Side-chain changes in a minibinder against a Cytophagales PBP domain-containing protein

The target is a PBP domain-containing protein from Cytophagales.

Target sequence: MTWVYRLLFNALLLGLWCHSPARAQETSLVVIGNGKGVPTEMNMAQLKATLRGEKLRWPDGSKVTIALLKSNTPIGTTTSRKIYNMSANELNKYWLALVFQGKADAPNFFTSEAELEEFVAQTNGAIGVVSRPPTSGRTILIDGKKTL

Starting binder sequence: QEESEEEEEMREMLEDALRIFAARIAANPNRVPKSYIDRVKSFVRQMFDDEELIEAFIERMEEEYERQIEEAEQ

All structures and binding effects here are model predictions, and experiments might show something different.

Round 1 makes the binder changes F21->Y/R24->I/F57->Y. Both phenylalanines touch target F100, while R24, in helix 1, hydrogen-bonds to the F100 backbone and lies against Q101. The variant is predicted to bind worse and is dropped. Y21 still meets F100, but Y57 loses steady contact and I24 only grazes the target. Added hydroxyls may suit this nonpolar cluster poorly.

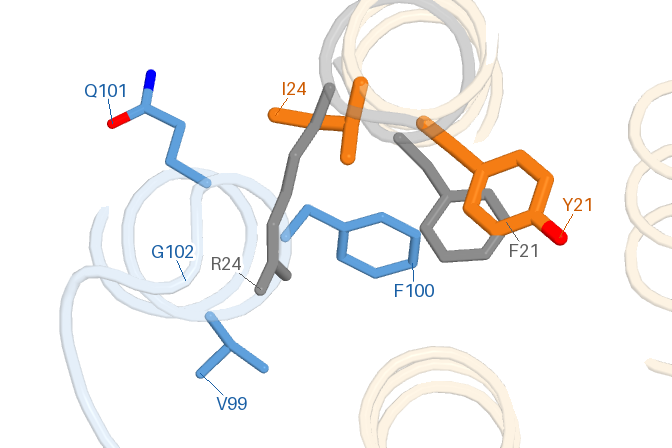
R24->I and F21->Y near target V99, F100, Q101 and G102, with old side chains gray, new ones orange and target residues blue. Each close-up shows one of several predicted models, with close polar atoms joined by dashes; a bond that most other predictions lack is treated as absent in the text.

Round 2 tries E8->R/L14->V/F43->L. E8 and L14 have no steady target contact, whereas F43, in helix 2, rests against target W95, L96, V99, A106, P107 and F109. The modelled interface improves, and this becomes the parent sequence. L43 keeps all those partners except W95, and binder Y36 shifts its backbone hydrogen bond from target V99 to F100. Leucine may fit this hydrophobic patch more comfortably, although the other two changes could contribute indirectly.

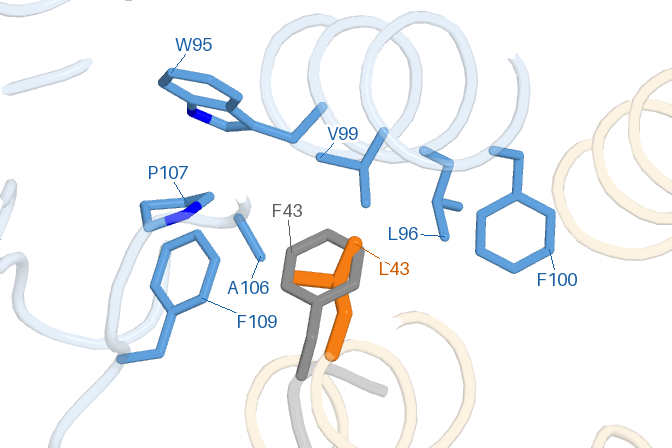
F43->L among target W95, L96, V99, A106, P107 and F109.

In round 3, L43->I/D49->E/F57->Y alters that leucine, the helix 3 contact with target F100, and a loop aspartate that forms a salt bridge with target K70 and a hydrogen bond with N72. Predicted binding is much weaker, and no reliable placement of the binder emerges. Branching near the backbone at 43, a longer acid at 49 or a hydroxyl at 57 could each be responsible.

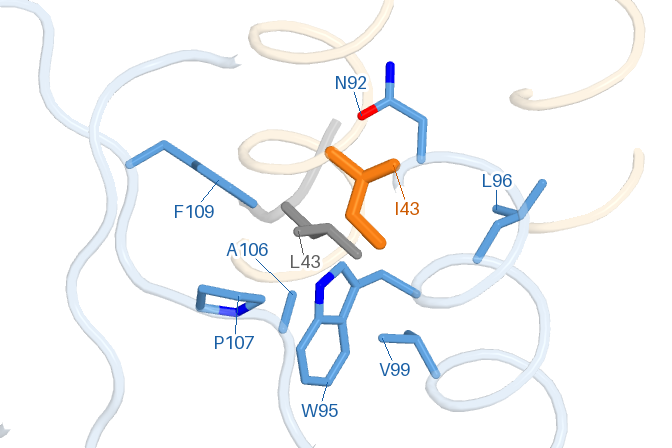
L43->I beside target L96, V99, A106, P107 and F109.

Round 4 introduces F21->L/Y36->S/R39->A. F21 and Y36 both touch target F100, Y36 also bonds to its backbone, and R39 pairs with target D105. These changes are expected to hurt considerably. L21 retains its contact, but S36 has no lasting partner and A39 merely brushes target V99. The short replacements probably cannot span the gap from helix 2.

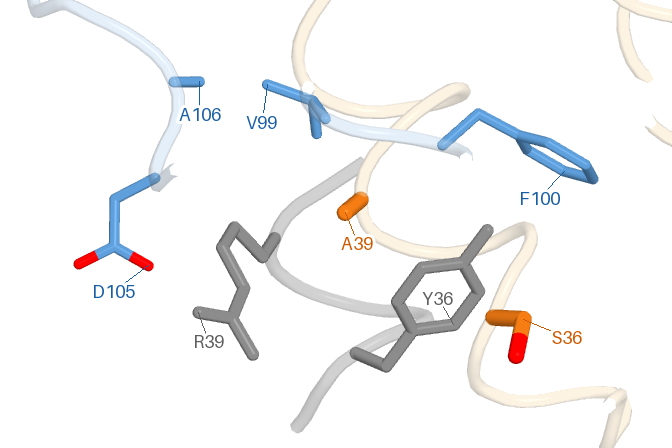
R39->A and Y36->S facing target V99, F100, D105 and A106.

Round 5, E9->Y/Q46->M/D49->I, replaces three polar residues. E9 hydrogen-bonds to target N89, Q46 to the backbone of target F109, and D49 engages target K70 and N72. The modelled interface deteriorates sharply, leaving the binder's position uncertain. Methionine and isoleucine cannot reproduce those side-chain bonds, which plausibly hold the binder in register.

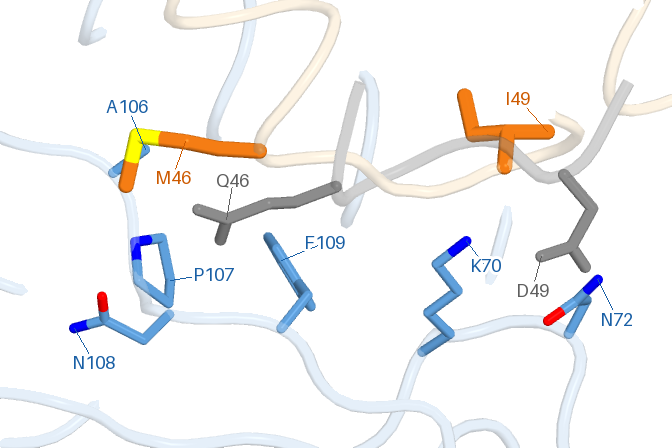
Q46->M and D49->I near target K70, N72 and F109.

Round 6 changes helix 1 through I20->L/R24->K. I20 touches target A97, F100 and Q101, and R24 now bonds to the Q101 backbone. This design is predicted to bind more tightly and becomes the parent sequence. L20 keeps A97 and Q101, while K24 only skims F100, Q101 and G102. The contacts do not explain the gain, though leucine's greater preference for helices might.

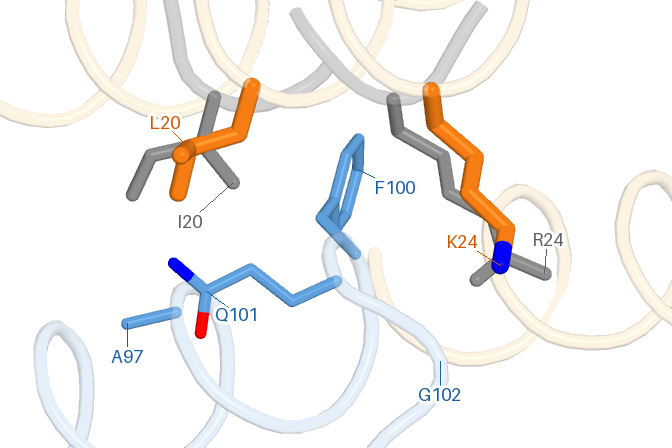
I20->L and R24->K beside target A97, F100, Q101 and G102.

Round 7 combines K24->A/M47->L/Y65->Q. K24 lies at the edge of the interface, Y65 has no steady target partner, and M47, in helix 2, contacts target N92, L96 and F109. The combination is predicted to impair binding greatly. L47 has the same partners and A24 meets target F100, but binder E9, M13 and L20 each lose a contact. Branched leucine may seat the binder differently from flexible methionine.

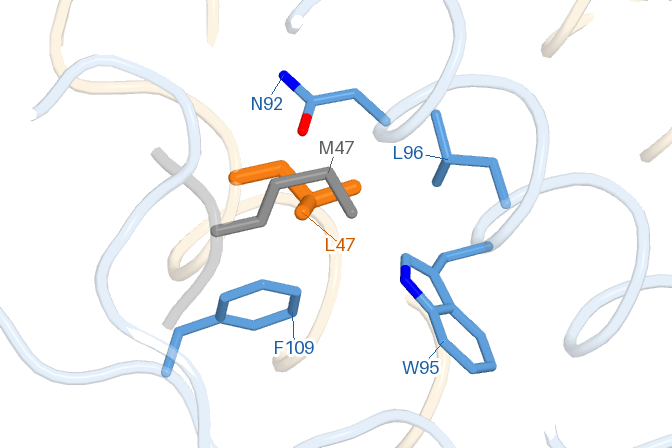
M47->L among target N92, W95, L96 and F109.

With F21->V/L43->V/Q46->M, round 8 alters the residues touching target F100, the patch around target V99, and the F109 backbone, respectively. The variant is predicted to bind far worse, with no dependable arrangement of the complex. The valines may leave hydrophobic space unfilled, and methionine again lacks glutamine's hydrogen-bonding amide.

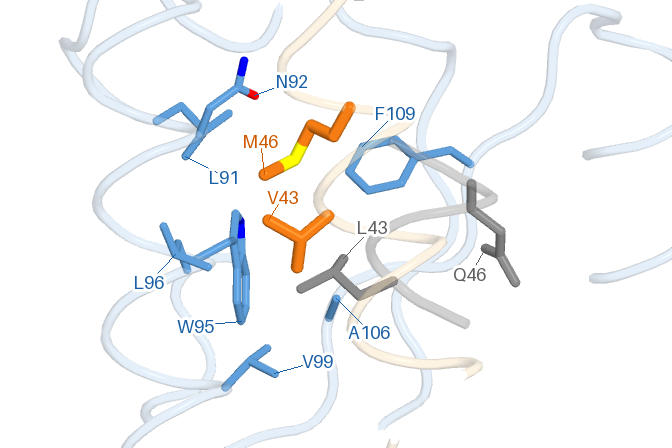
L43->V and Q46->M near target W95, L96, V99, A106 and F109.

Round 9 pairs K24->S/M47->L, changing the peripheral lysine and the methionine against target N92, L96 and F109. Again the modelled interface deteriorates markedly. S24 gains a hydrogen bond to the target F100 backbone and L47 keeps all three partners, yet binder M13, L20 and R39 each lose one. Both this round and round 7 also shorten residue 24, so the cause remains ambiguous.

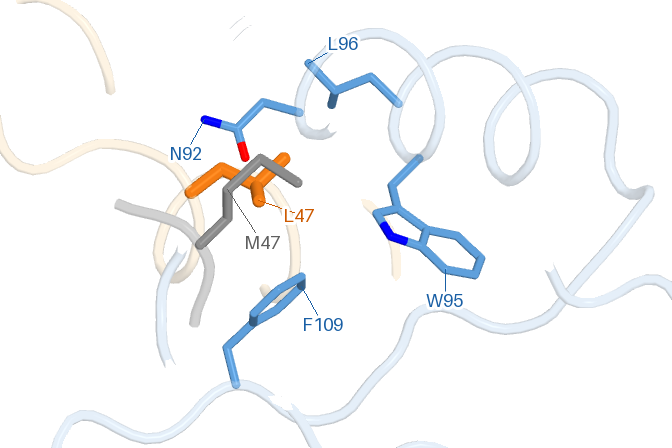
M47->L with target N92, W95, L96 and F109.

Round 10 tests L20->M/F21->L, where L20 touches target A97 and Q101 and F21 touches F100. The pair is predicted to bind much more weakly. M20 reaches target L96, A97 and F100, and L21 stays on F100, but binder E9 and M13 let go of target N89. Losing the aromatic ring may shift helix 1, a reading consistent with round 4.

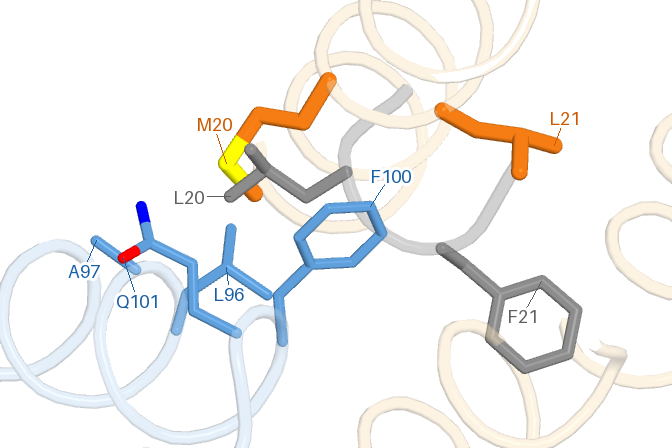
L20->M and F21->L against target L96, A97, F100 and Q101.

In round 11 the changes are V40->I/V44->H. Both helix 2 valines touch target F100, and V40 also meets V99. They are expected to hurt badly, and the binder cannot be placed with confidence. Space around F100 may be too tight for larger residues, particularly a polar histidine.

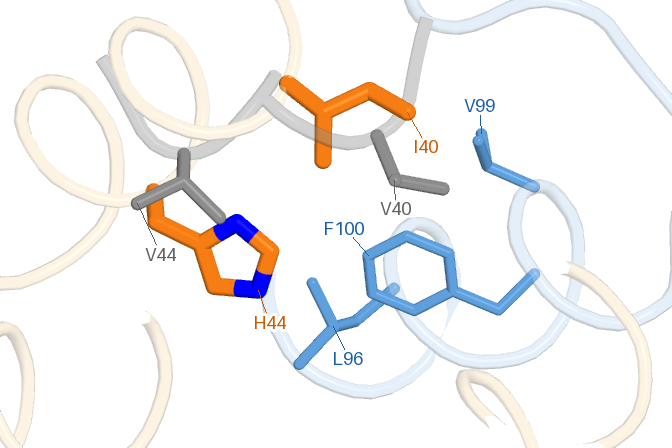
V40->I and V44->H beside target L96, V99 and F100.

Round 12 makes A17->L/F48->E. A17, in helix 1, sits against target L96 and F100, and the backbone of loop residue F48 bonds to target K70. Predicted binding falls steeply, without a trustworthy model of the complex. Leucine may crowd the target helix, while glutamate removes a ring that could support the binder's fold.

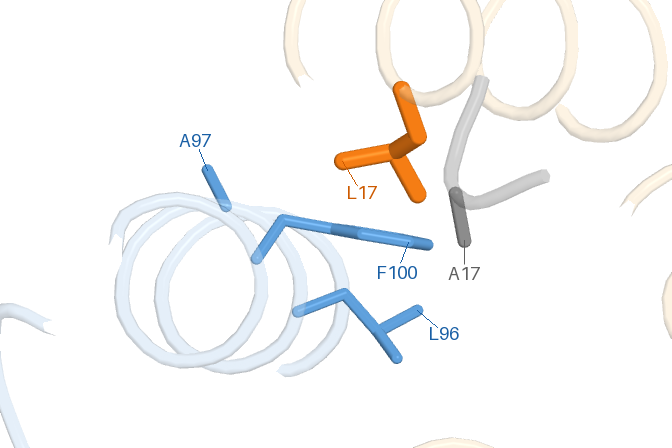
A17->L facing target L96, A97 and F100.

Round 13 applies V40->Q/M47->L/Q68->R. V40 touches target V99 and F100, M47 touches target N92, L96 and F109, and Q68 makes no lasting contact. The design is predicted to bind far worse. Q40 bonds to the V99 backbone and still meets F100, but binder Y36 loses its hold on F100, perhaps displaced by the longer side chain. L47, its partners unchanged, has now appeared in three large setbacks, though never alone.

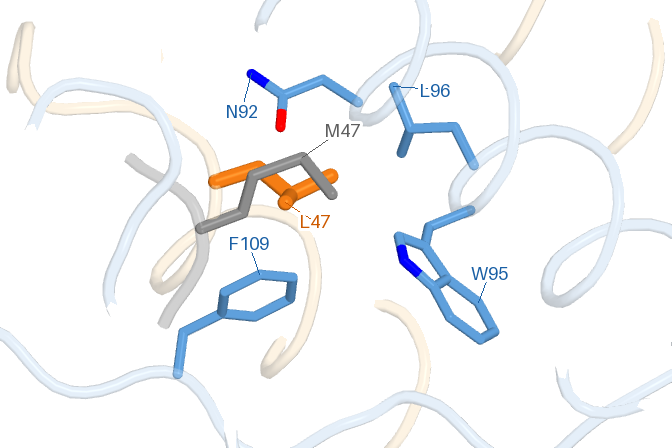
M47->L next to target N92, W95, L96 and F109.

Round 14, N30->S/E73->R, changes a loop residue and one in helix 3, neither in steady contact with the target. Predicted binding is essentially unchanged, and the parent sequence stays. The replacements also make no stable contact, which probably accounts for their tolerance.

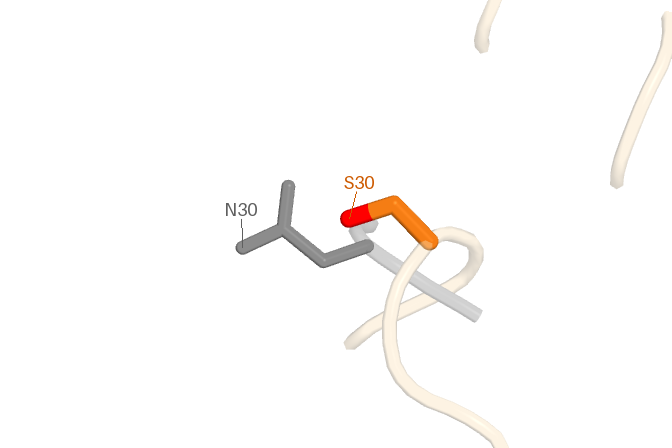
N30->S, with no target residue close enough to be drawn.

Round 15 introduces R39->Y/Q46->I. R39 lies along target V99, D105 and A106 and forms a salt bridge with D105, while Q46 touches target F109 and bonds to its backbone. The changes are predicted to impair binding severely. Y39 bonds to the A106 backbone, and I46 still touches F109 while its backbone bonds to target K70. These new links apparently cannot replace the lost salt bridge and F109 hydrogen bond.

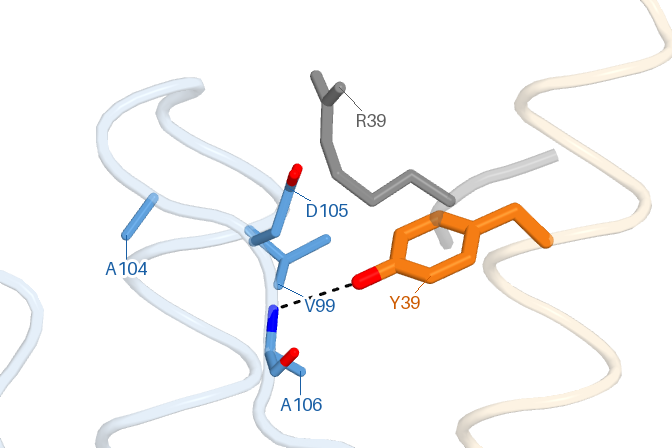
R39->Y near target V99, A104, D105 and A106.

Round 16 tries A17->E/F57->L at two residues contacting target F100, with A17 also against L96. The modelled interface deteriorates drastically, and no binding arrangement is well supported. Glutamate would put bulk and charge on a hydrophobic surface, and leucine at 57 may fall short of F100.

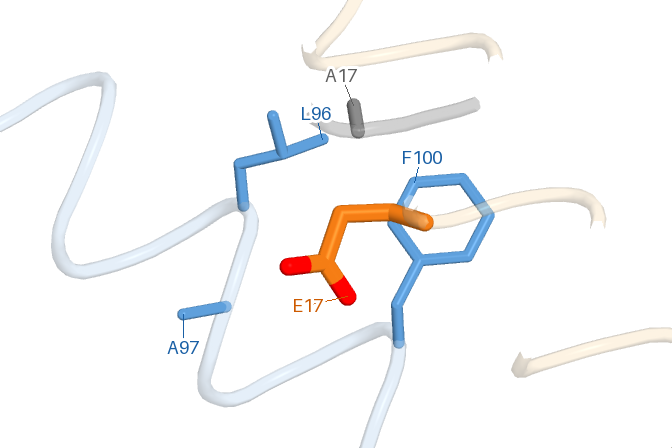
A17->E against target L96, A97 and F100.

The best design overall comes from round 6 and carries E8->R/L14->V/I20->L/R24->K/F43->L. It is predicted to bind better than the starting sequence, with a confidently modelled interface.

Final binder sequence: QEESEEEREMREMVEDALRLFAAKIAANPNRVPKSYIDRVKSLVRQMFDDEELIEAFIERMEEEYERQIEEAEQ

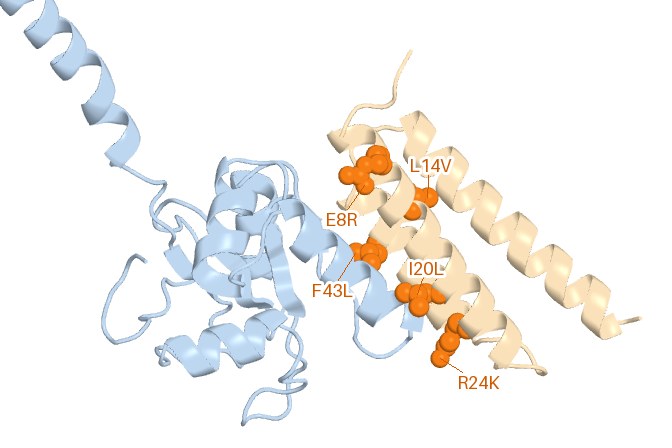
The whole final complex, with the target pale blue, the binder pale orange and side chains that differ from the start as orange spheres.

The predictions favor a close hydrophobic fit around target L96, V99, F100 and F109, although no change was tested alone. Around F100, they favor aromatic binder residues at 21, 36 and 57 and small nonpolar ones at 17, 40 and 44, with M61 alongside. Methionines at 13 and 47 cover L96, leucine at 43 fills the patch beside F109, and leucine at 20 meets A97 and Q101.

Around this core, the favored design keeps polar links from binder E9 to target N89, Y36 to the F100 backbone, R39 to D105, Q46 to the F109 backbone, and D49 to K70 and N72. The predictions argue against adding bulk or charge at the small nonpolar positions, placing isoleucine or valine at 43 or leucine at 47, and trading those polar links for hydrophobic contact.